Design review: a nanobody against a PaaI family thioesterase from Oceanidesulfovibrio

The target is a PaaI family thioesterase from Oceanidesulfovibrio, possibly one domain of a longer protein, and the binder is a nanobody of 119 residues. Each change in binding was predicted, not measured, and the structures are computed models too. Residues are counted sequentially along each chain, so the nanobody positions do not follow an antibody numbering scheme.

Target sequence: MVSSDYLNALLRGDLHVNRLFAFLGVEVVVLEPEECVLGLVIRPELLQGAGIMPGGIAATLLDEAMAHVVLAGMQNSQSTATVELSVRFLAPVAESEHVTARARPLKRGKRVVTVEAELLKDDGTIAAKGMASFLVT
Starting nanobody: QVQLVESGGGLVQAGGSLRLSCAASGIVSKIFFMGWYRQAPGKERELVAGIFLRTDSTYYADSVKGRFTISRDNAKNTVYLQMNSLKPEDTAVYYCAALGIGPRIYRYWGQGTQVTVSS

Modelled complex:
Amino acid sequence: MVSSDYLNALLRGDLHVNRLFAFLGVEVVVLEPEECVLGLVIRPELLQGAGIMPGGIAATLLDEAMAHVVLAGMQNSQSTATVELSVRFLAPVAESEHVTARARPLKRGKRVVTVEAELLKDDGTIAAKGMASFLVT
Amino acid sequence: QVQLVESGGGLVQAGGSLRLSCAASGIVSKIFFMGWYRQAPGKERELVAGIFLRTDSTYYADSVKGRFTISRDNAKNTVYLQMNSLKPEDTAVYYCAALGIGPRIYRYWGQGTQVTVSS
């Protein structure tokens, strides 16, 4: 159920097509078969009790960036699901920091796409790295 | 590859207003986010307001919500920060920044402009 209309709506910033992006405040910077870049400024609502971005939010951004690079390379009739996700957390992200999740395919097989991503702070610090496998049906 | 030119800082009494502007030039087609950061003495530089250029989606720090407004001129690659109801706590050097996409994410800075709010 992938649609070029869905992907184009994301590029226009039409928030109703992805309620998670709307909720988090995610912006789509790049959405192409070879690269997806998502941007986010960390609001207070996204912080855990210690005042930093939770690992779960970082993992969500990475998973979404990787999923959308898969979607950008799929036919309109296909769908995808995350089969496996692993994340390594490397540095904290504070309130009001801007972060970027950048994903690229490692291998685009017929039914399984393997993807890597990194979560970057504006100073170039890698806050997290991820890898995932996606089933394409 | 991107140059940022700021203007509009100065001295103002509490309760007053200022409007900052930042014009981007050079290879501006890769810029996806522009924003205003500020740095008070002894503090880290912090993002105050930002705008995503594809969608015009905006961000504001809680300390300035309702008082500051970021906007842009679509034709000129220029962003503005309208700063109303200024407080002494807003005193800082204000920096325009732009983020560009390339082989990596690039951040560009303006030279900074002083905003001083007297009580």

In its modelled pose, the starting nanobody lay against strands of the target, with all three CDRs taking part. From CDR1, F32 packed on the target's V29 and H98, and F33 on V41 and H98. From CDR2, F52 packed on E27 and H98, R54 bonded to the backbone of V28 and V29, T55 and S57 hydrogen-bonded to E27, and Y59 met V41 and S96. From CDR3, L99 packed on H98 and D122, I101 on V30 and V37, I105 on T100, and R107 on D122, while the backbones of G102 and P103 bonded to the target's R102. This design was the first reference.

The first mutant carried two CDR1 mutations, F to L at position 32 and F to L at position 33. For this mutant, the predicted strength of binding shrank, so the reference stood. Both phenylalanines had packed on the target's H98, one also touching V29 and the other V41. Leucine is greasy but not aromatic, and the loss of two rings beside H98 may explain the result, though the mutant's own contacts could not be modelled reliably.

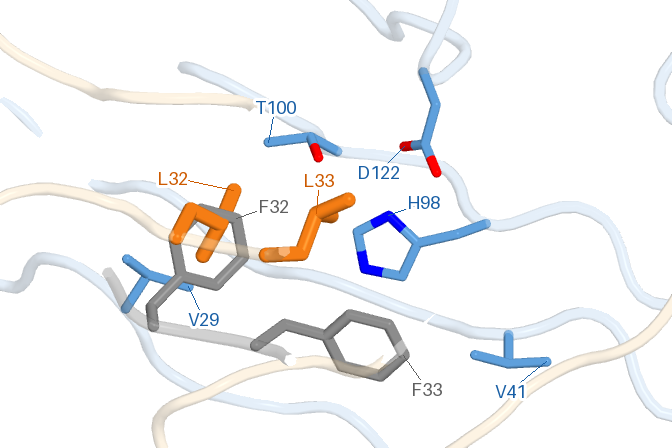
F32L and F33L, with the old side chains in gray, the new ones in orange and the target's V29, V41, H98, T100 and D122 in blue. Each close-up shows one of several predicted models, with close polar atoms joined by dashes; the text goes by what most predictions agree on, which may be fewer bonds.

The next mutant changed CDR3: L to H at position 99 and I to D at position 101. Relative to the reference, the pair was predicted to disfavor complex formation, and it was not kept. L99 had packed on the target's H98 and D122, and I101 on V30 and V37. Aspartate puts a charge where a greasy side chain had met two valines, a likely cost. The share owed to histidine is unknown, since no dependable pose emerged.

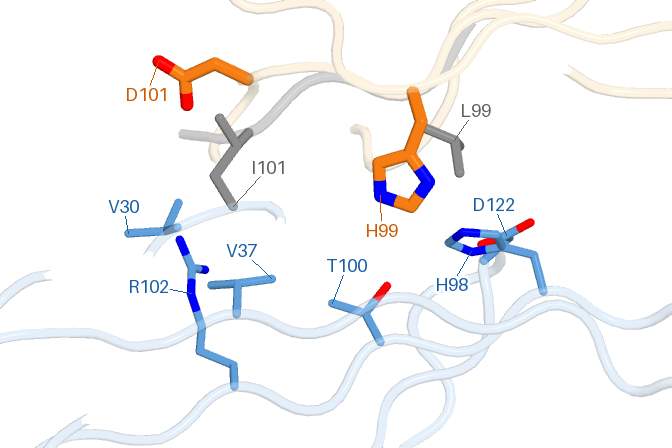
L99H and I101D, laid onto the earlier design's pose, near the target's V30, V37, H98, T100, R102 and D122.

Another mutant combined F to L at position 32 in CDR1 with R to D at position 104 in CDR3. It probably bound less strongly than the reference, by prediction, and was dropped. F32 had packed on the target's V29 and H98, whereas R104 had only grazed R102. Losing the aromatic ring at 32 may have mattered more than losing so slight a contact, but the two mutations were not separated and the new pose was uncertain.

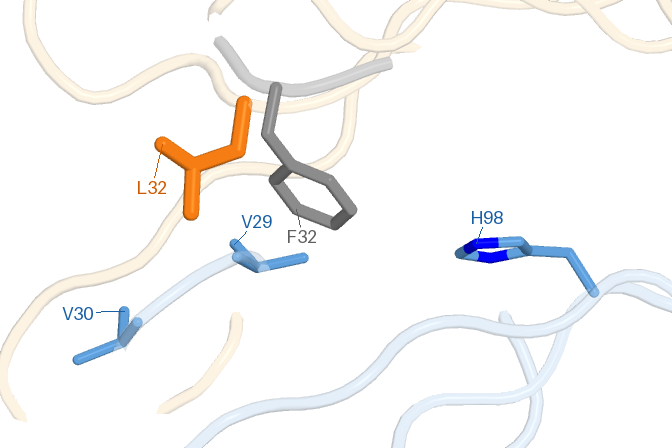
F32L beside the target's V29, V30 and H98.

Two neighbors in CDR3 changed next, P to Y at position 103 and R to W at position 104. For this mutant, the strength of binding was predicted to shrink, leaving the reference in place. P103 had bonded to the target's R102 through its backbone, and R104 sat near the same residue with little contact. Two bulky aromatic side chains may have been too large for this stretch of loop, though without a reliable pose that remains a guess.

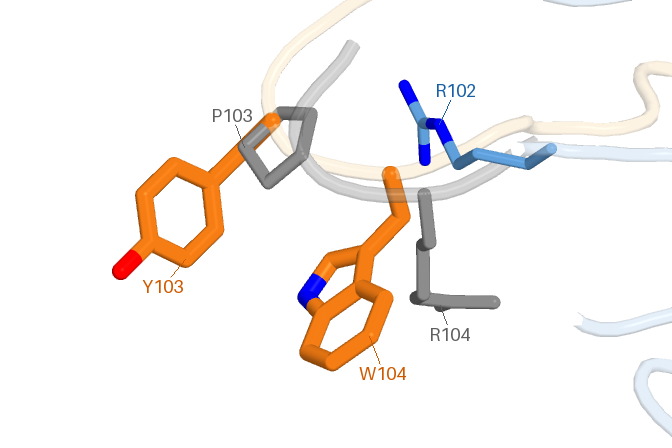
P103Y and R104W, laid onto the earlier design's pose, near the target's R102.

The following mutant paired F to Y at position 52 in CDR2 with R to Q at position 104 in CDR3. Relative to the reference, it was predicted to favor complex formation by a large margin, and it became the new reference. F52 had packed on the target's E27 and H98. Y52 packed on E27 and G39 and added hydrogen bonds to H98 and to the backbone of L40, as its added hydroxyl would allow. Q104 still made little contact with R102, so its share is unclear. R54 also gained a bond to the backbone of L11, while F32 lost its packing on H98.

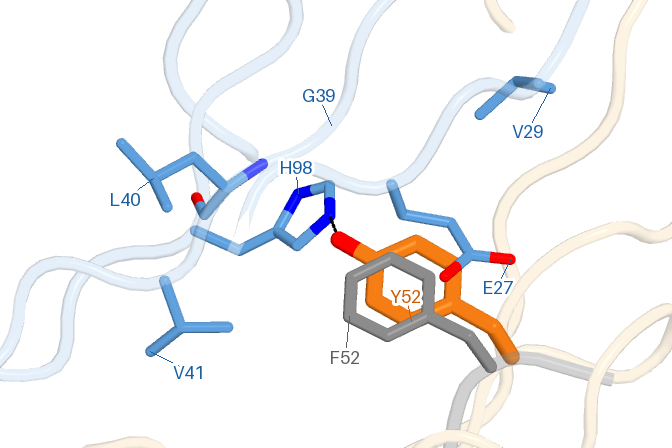
F52Y among the target's E27, V29, G39, L40, V41 and H98.

On this new reference, Y to V at position 59 in CDR2 was joined with L to P at position 99 in CDR3. The mutant probably bound far less strongly, according to the prediction, and was set aside. Y59 had packed on the target's V41 and S96 and hydrogen-bonded to S96, while L99 had packed on H98. Proline is smaller and more rigid than leucine, which may have hurt the loop. The effect of valine cannot be separated here, and the modelled pose was not dependable.

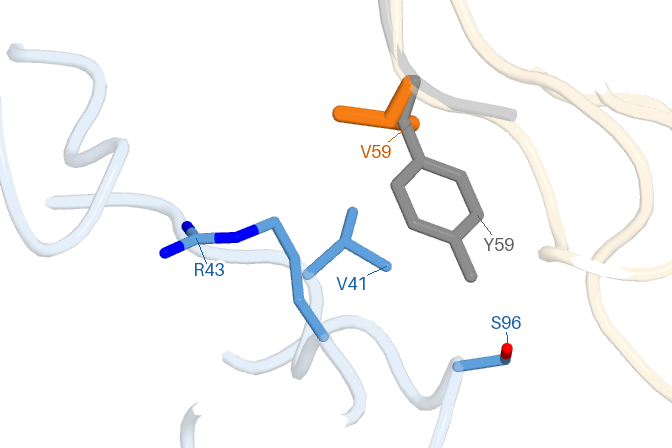
Y59V, laid onto the earlier design's pose, near the target's V41, R43 and S96.

Two CDR3 mutations followed, L to R at position 99 and R to E at position 107. For this mutant, the predicted strength of binding shrank greatly, and the reference was kept. L99 had packed on the target's H98. R107 had packed on D122 and D123 and bonded to the backbone of D122. Glutamate would bring negative charge toward two aspartates, so repulsion is a likely part of the loss, although the mutant's placement was unclear.

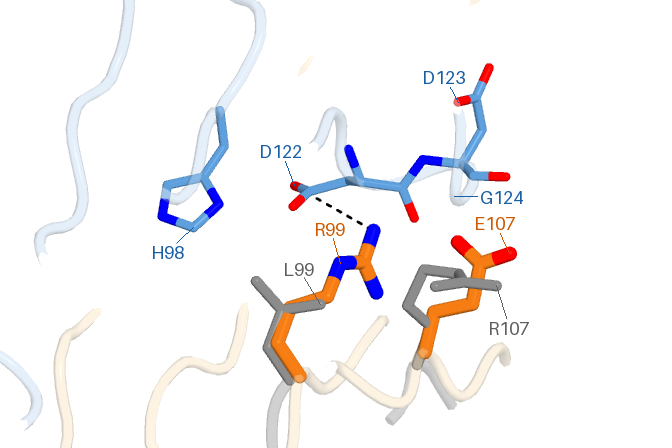
L99R and R107E near the target's H98, D122, D123 and G124.

In CDR2, Y to W at position 52 was combined with S to G at position 57. Relative to the reference, the pair was predicted to disfavor complex formation strongly, and it was not carried forward. W52 still packed on the target's E27 and G39, and now on H98, but the tyrosine's hydrogen bonds to H98 and the backbone of L40 were gone. G57, having no side chain, also lost the serine's hydrogen bond to E27. Missing polar contacts probably explain the drop, with the blame unassigned between the two.

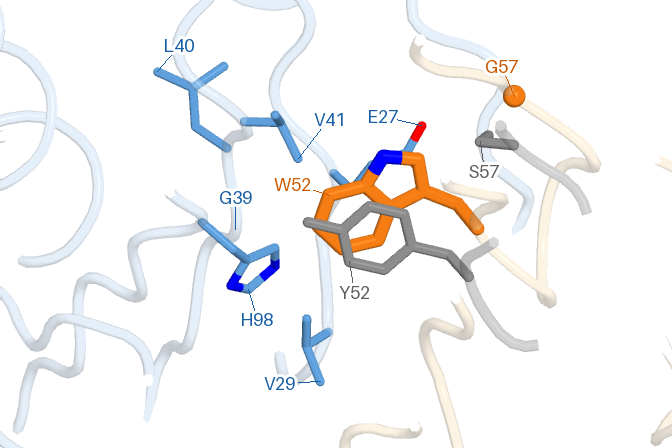
Y52W and S57G near the target's E27, V29, G39, L40, V41 and H98.

The next mutant held Y to I at position 59 in CDR2 and I to G at position 105 in CDR3. It probably bound much less strongly, by prediction, so the reference stayed. Y59 had met the target's V41 and S96, and I105 had packed on T100 and R102. Glycine leaves no side chain to pack at 105, a likely cost. What isoleucine did at 59 cannot be told from this pair, whose pose was poorly defined.

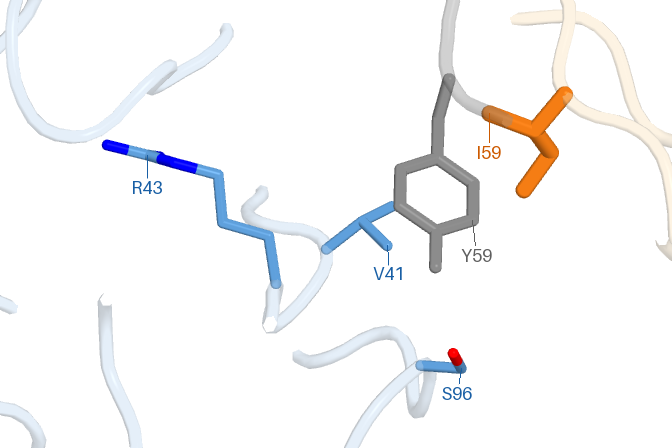
Y59I near the target's V41, R43 and S96.

A single mutation then tested Y to F at position 52, in CDR2. For this mutant, the strength of binding was predicted to shrink, and the tyrosine was retained. F52 kept its packing on the target's E27 and G39 and added V41 and H98, but lost the hydrogen bonds to H98 and the backbone of L40. With nothing else mutated, the tyrosine's hydroxyl appears to be worth more than the extra packing. R54 also lost its bond to the backbone of L11.

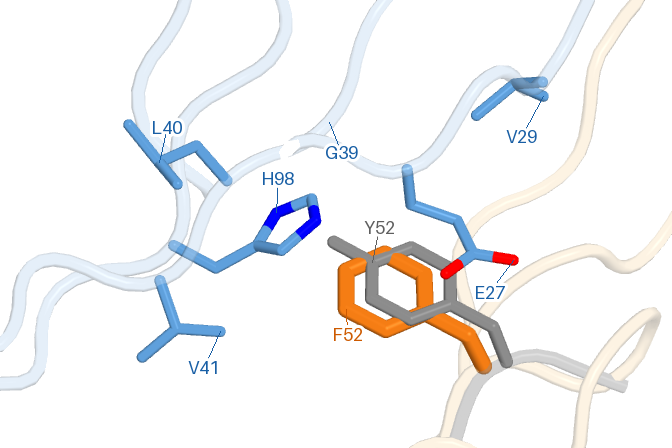
Y52F among the target's E27, V29, G39, L40, V41 and H98.

Another single mutation placed D for G at position 102, in CDR3. Relative to the reference, it was predicted to disfavor complex formation by a wide margin, and it was rejected. The glycine's backbone had bonded to the target's R102, and D102 held no lasting contact, despite a charge opposite to arginine's. The neighboring P103 lost its backbone bond to R102, I101 came off V37, and Y52 lost its bond to the backbone of L40. The added side chain probably disturbed a spot that suited glycine.

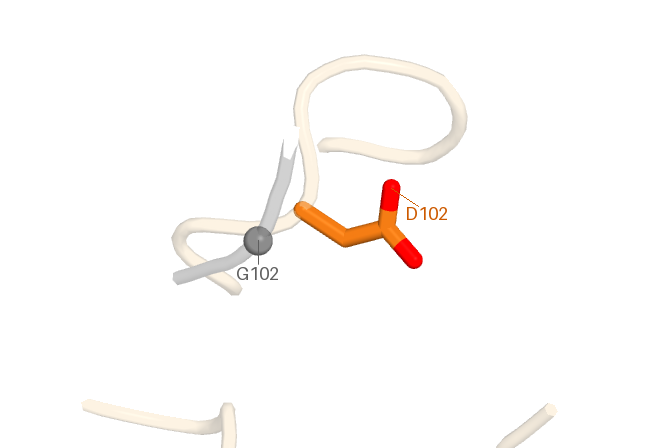
G102D in CDR3, with no target residue close enough to be drawn.

The mutation T to S at position 55, in CDR2, was also tried alone. The mutant probably bound more strongly, by prediction, and became the new reference. T55 had packed on and hydrogen-bonded to the target's E27. S55 kept that bond, added one from its backbone, and packed on G13 and L15. The smaller side chain may have allowed a closer fit. There were costs elsewhere: Y37 lost its hydrogen bond to D122, and S57 its bond to E27.

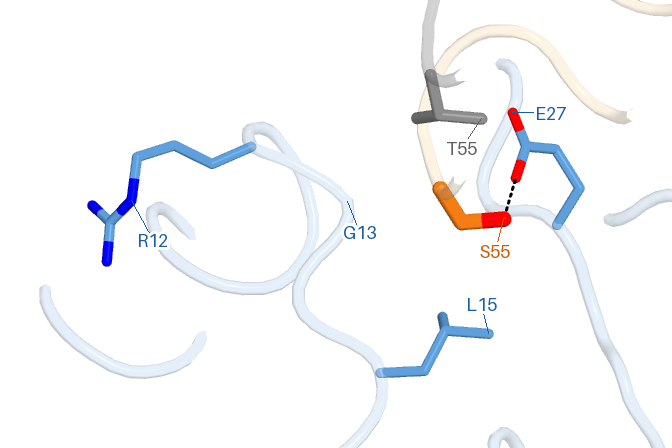
T55S near the target's R12, G13, L15 and E27.

With serine in place at 55, L to Q at position 99 in CDR3 was tested by itself. For this mutant, the predicted strength of binding shrank by a large amount, and the leucine stayed. L99 had packed on the target's H98 and D122. Q99 gained a hydrogen bond to H98 but lost that packing, and Y52 lost contacts with L40 and V41. A greasy side chain seems to suit this place better than a polar one of similar size.

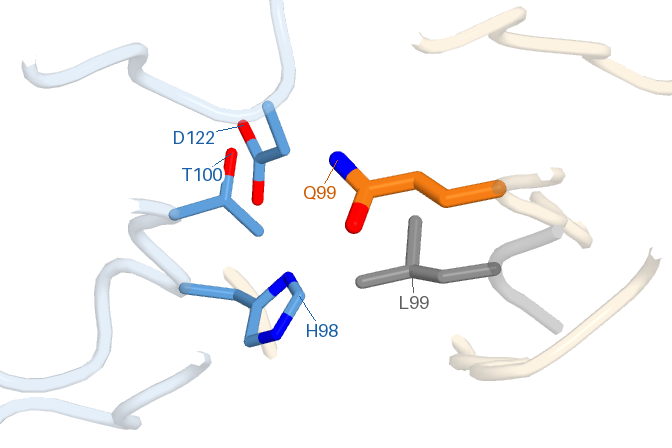
L99Q near the target's H98, T100 and D122.

Two adjacent CDR2 mutations came next, L to K at position 53 and R to Y at position 54. Relative to the reference, the pair was predicted to disfavor complex formation heavily, and it was discarded. L53 had made little contact with the target's E27, but R54 had bonded to the backbone of L11, V28 and V29 and packed on L11 and G13. Neither new residue held a lasting contact. The loss of the arginine's bonds is the likelier cause, though lysine's part was not isolated.

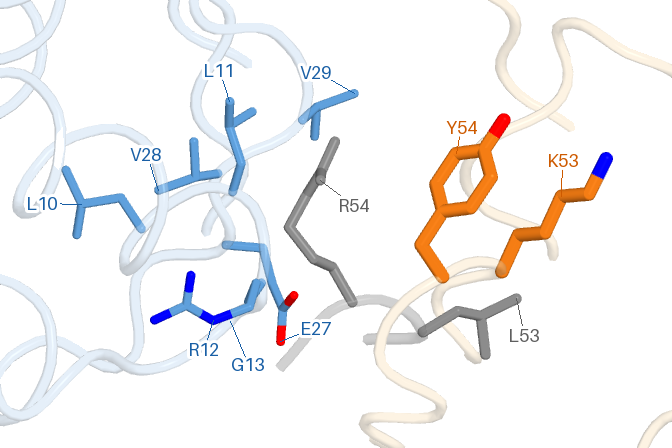
L53K and R54Y near the target's L10, L11, R12, G13, E27, V28 and V29.

The next mutant joined Y to V at position 59 in CDR2 with R to S at position 107 in CDR3. It probably bound more strongly than the reference, by prediction, and replaced it. V59 kept packing on the target's V41 but gave up R43 and S96. S107 traded the arginine's salt bridge with D122 for a hydrogen bond to that residue's backbone. Y37 regained its bond to D122, and Y52 reached V29, yet F33 and L47 lost contacts. The contacts alone do not explain the gain, nor show which mutation brought it.

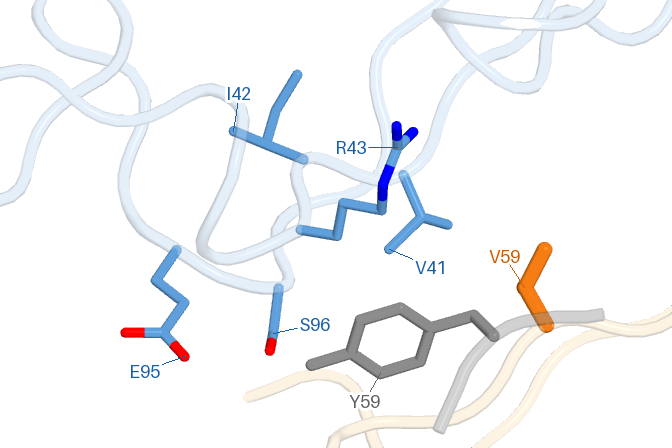
Y59V near the target's V41, I42, R43, E95 and S96.

That last mutant is the best design overall, predicted to bind far better than the starting nanobody. It differs from the start by F52Y, T55S, Y59V, R104Q and R107S.

Final nanobody: QVQLVESGGGLVQAGGSLRLSCAASGIVSKIFFMGWYRQAPGKERELVAGIYLRSDSTVYADSVKGRFTISRDNAKNTVYLQMNSLKPEDTAVYYCAALGIGPQIYSYWGQGTQVTVSS

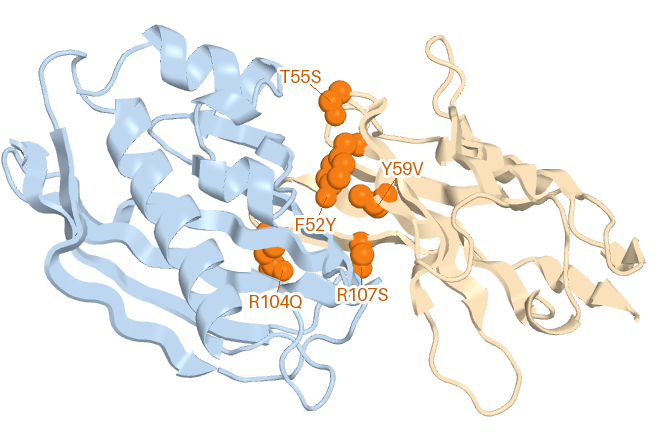
The whole final complex, with the target in pale blue, the binder in pale orange and the side chains that differ from the start as orange spheres.

For this target, the predictions favor a binder that mixes greasy packing with a few well-placed hydrogen bonds. Position 52 carries the clearest lesson: it wants an aromatic ring with a hydroxyl, near the target's E27, G39 and H98. Phenylalanine alone there was predicted to be worse, and tryptophan also fell short, though alongside S57G. Position 55 favored a small hydroxyl side chain beside E27, with serine ahead of threonine.

In CDR3, position 99 wants leucine near H98 and D122. Glutamine failed alone, and histidine, proline and arginine failed in pairs. Position 102 should stay glycine, so that the loop backbone can meet the target's R102. Greasy side chains at 101 and 105 look worth keeping, as do the aromatic ring at 32 and the arginine at 54, but the evidence for these comes from paired mutations.

Other positions call for more caution. Valine at 59 was part of one predicted gain and one predicted loss, so its value may depend on its partner. Serine at 107 was part of a gain, while glutamate there, facing D122 and D123, was part of a large loss; added negative charge is best avoided on that side. Glutamine at 104 came with a gain, but its own effect is unproven. D62 of the binder still sits near the target's E95, a pairing of like charges that no mutation tested.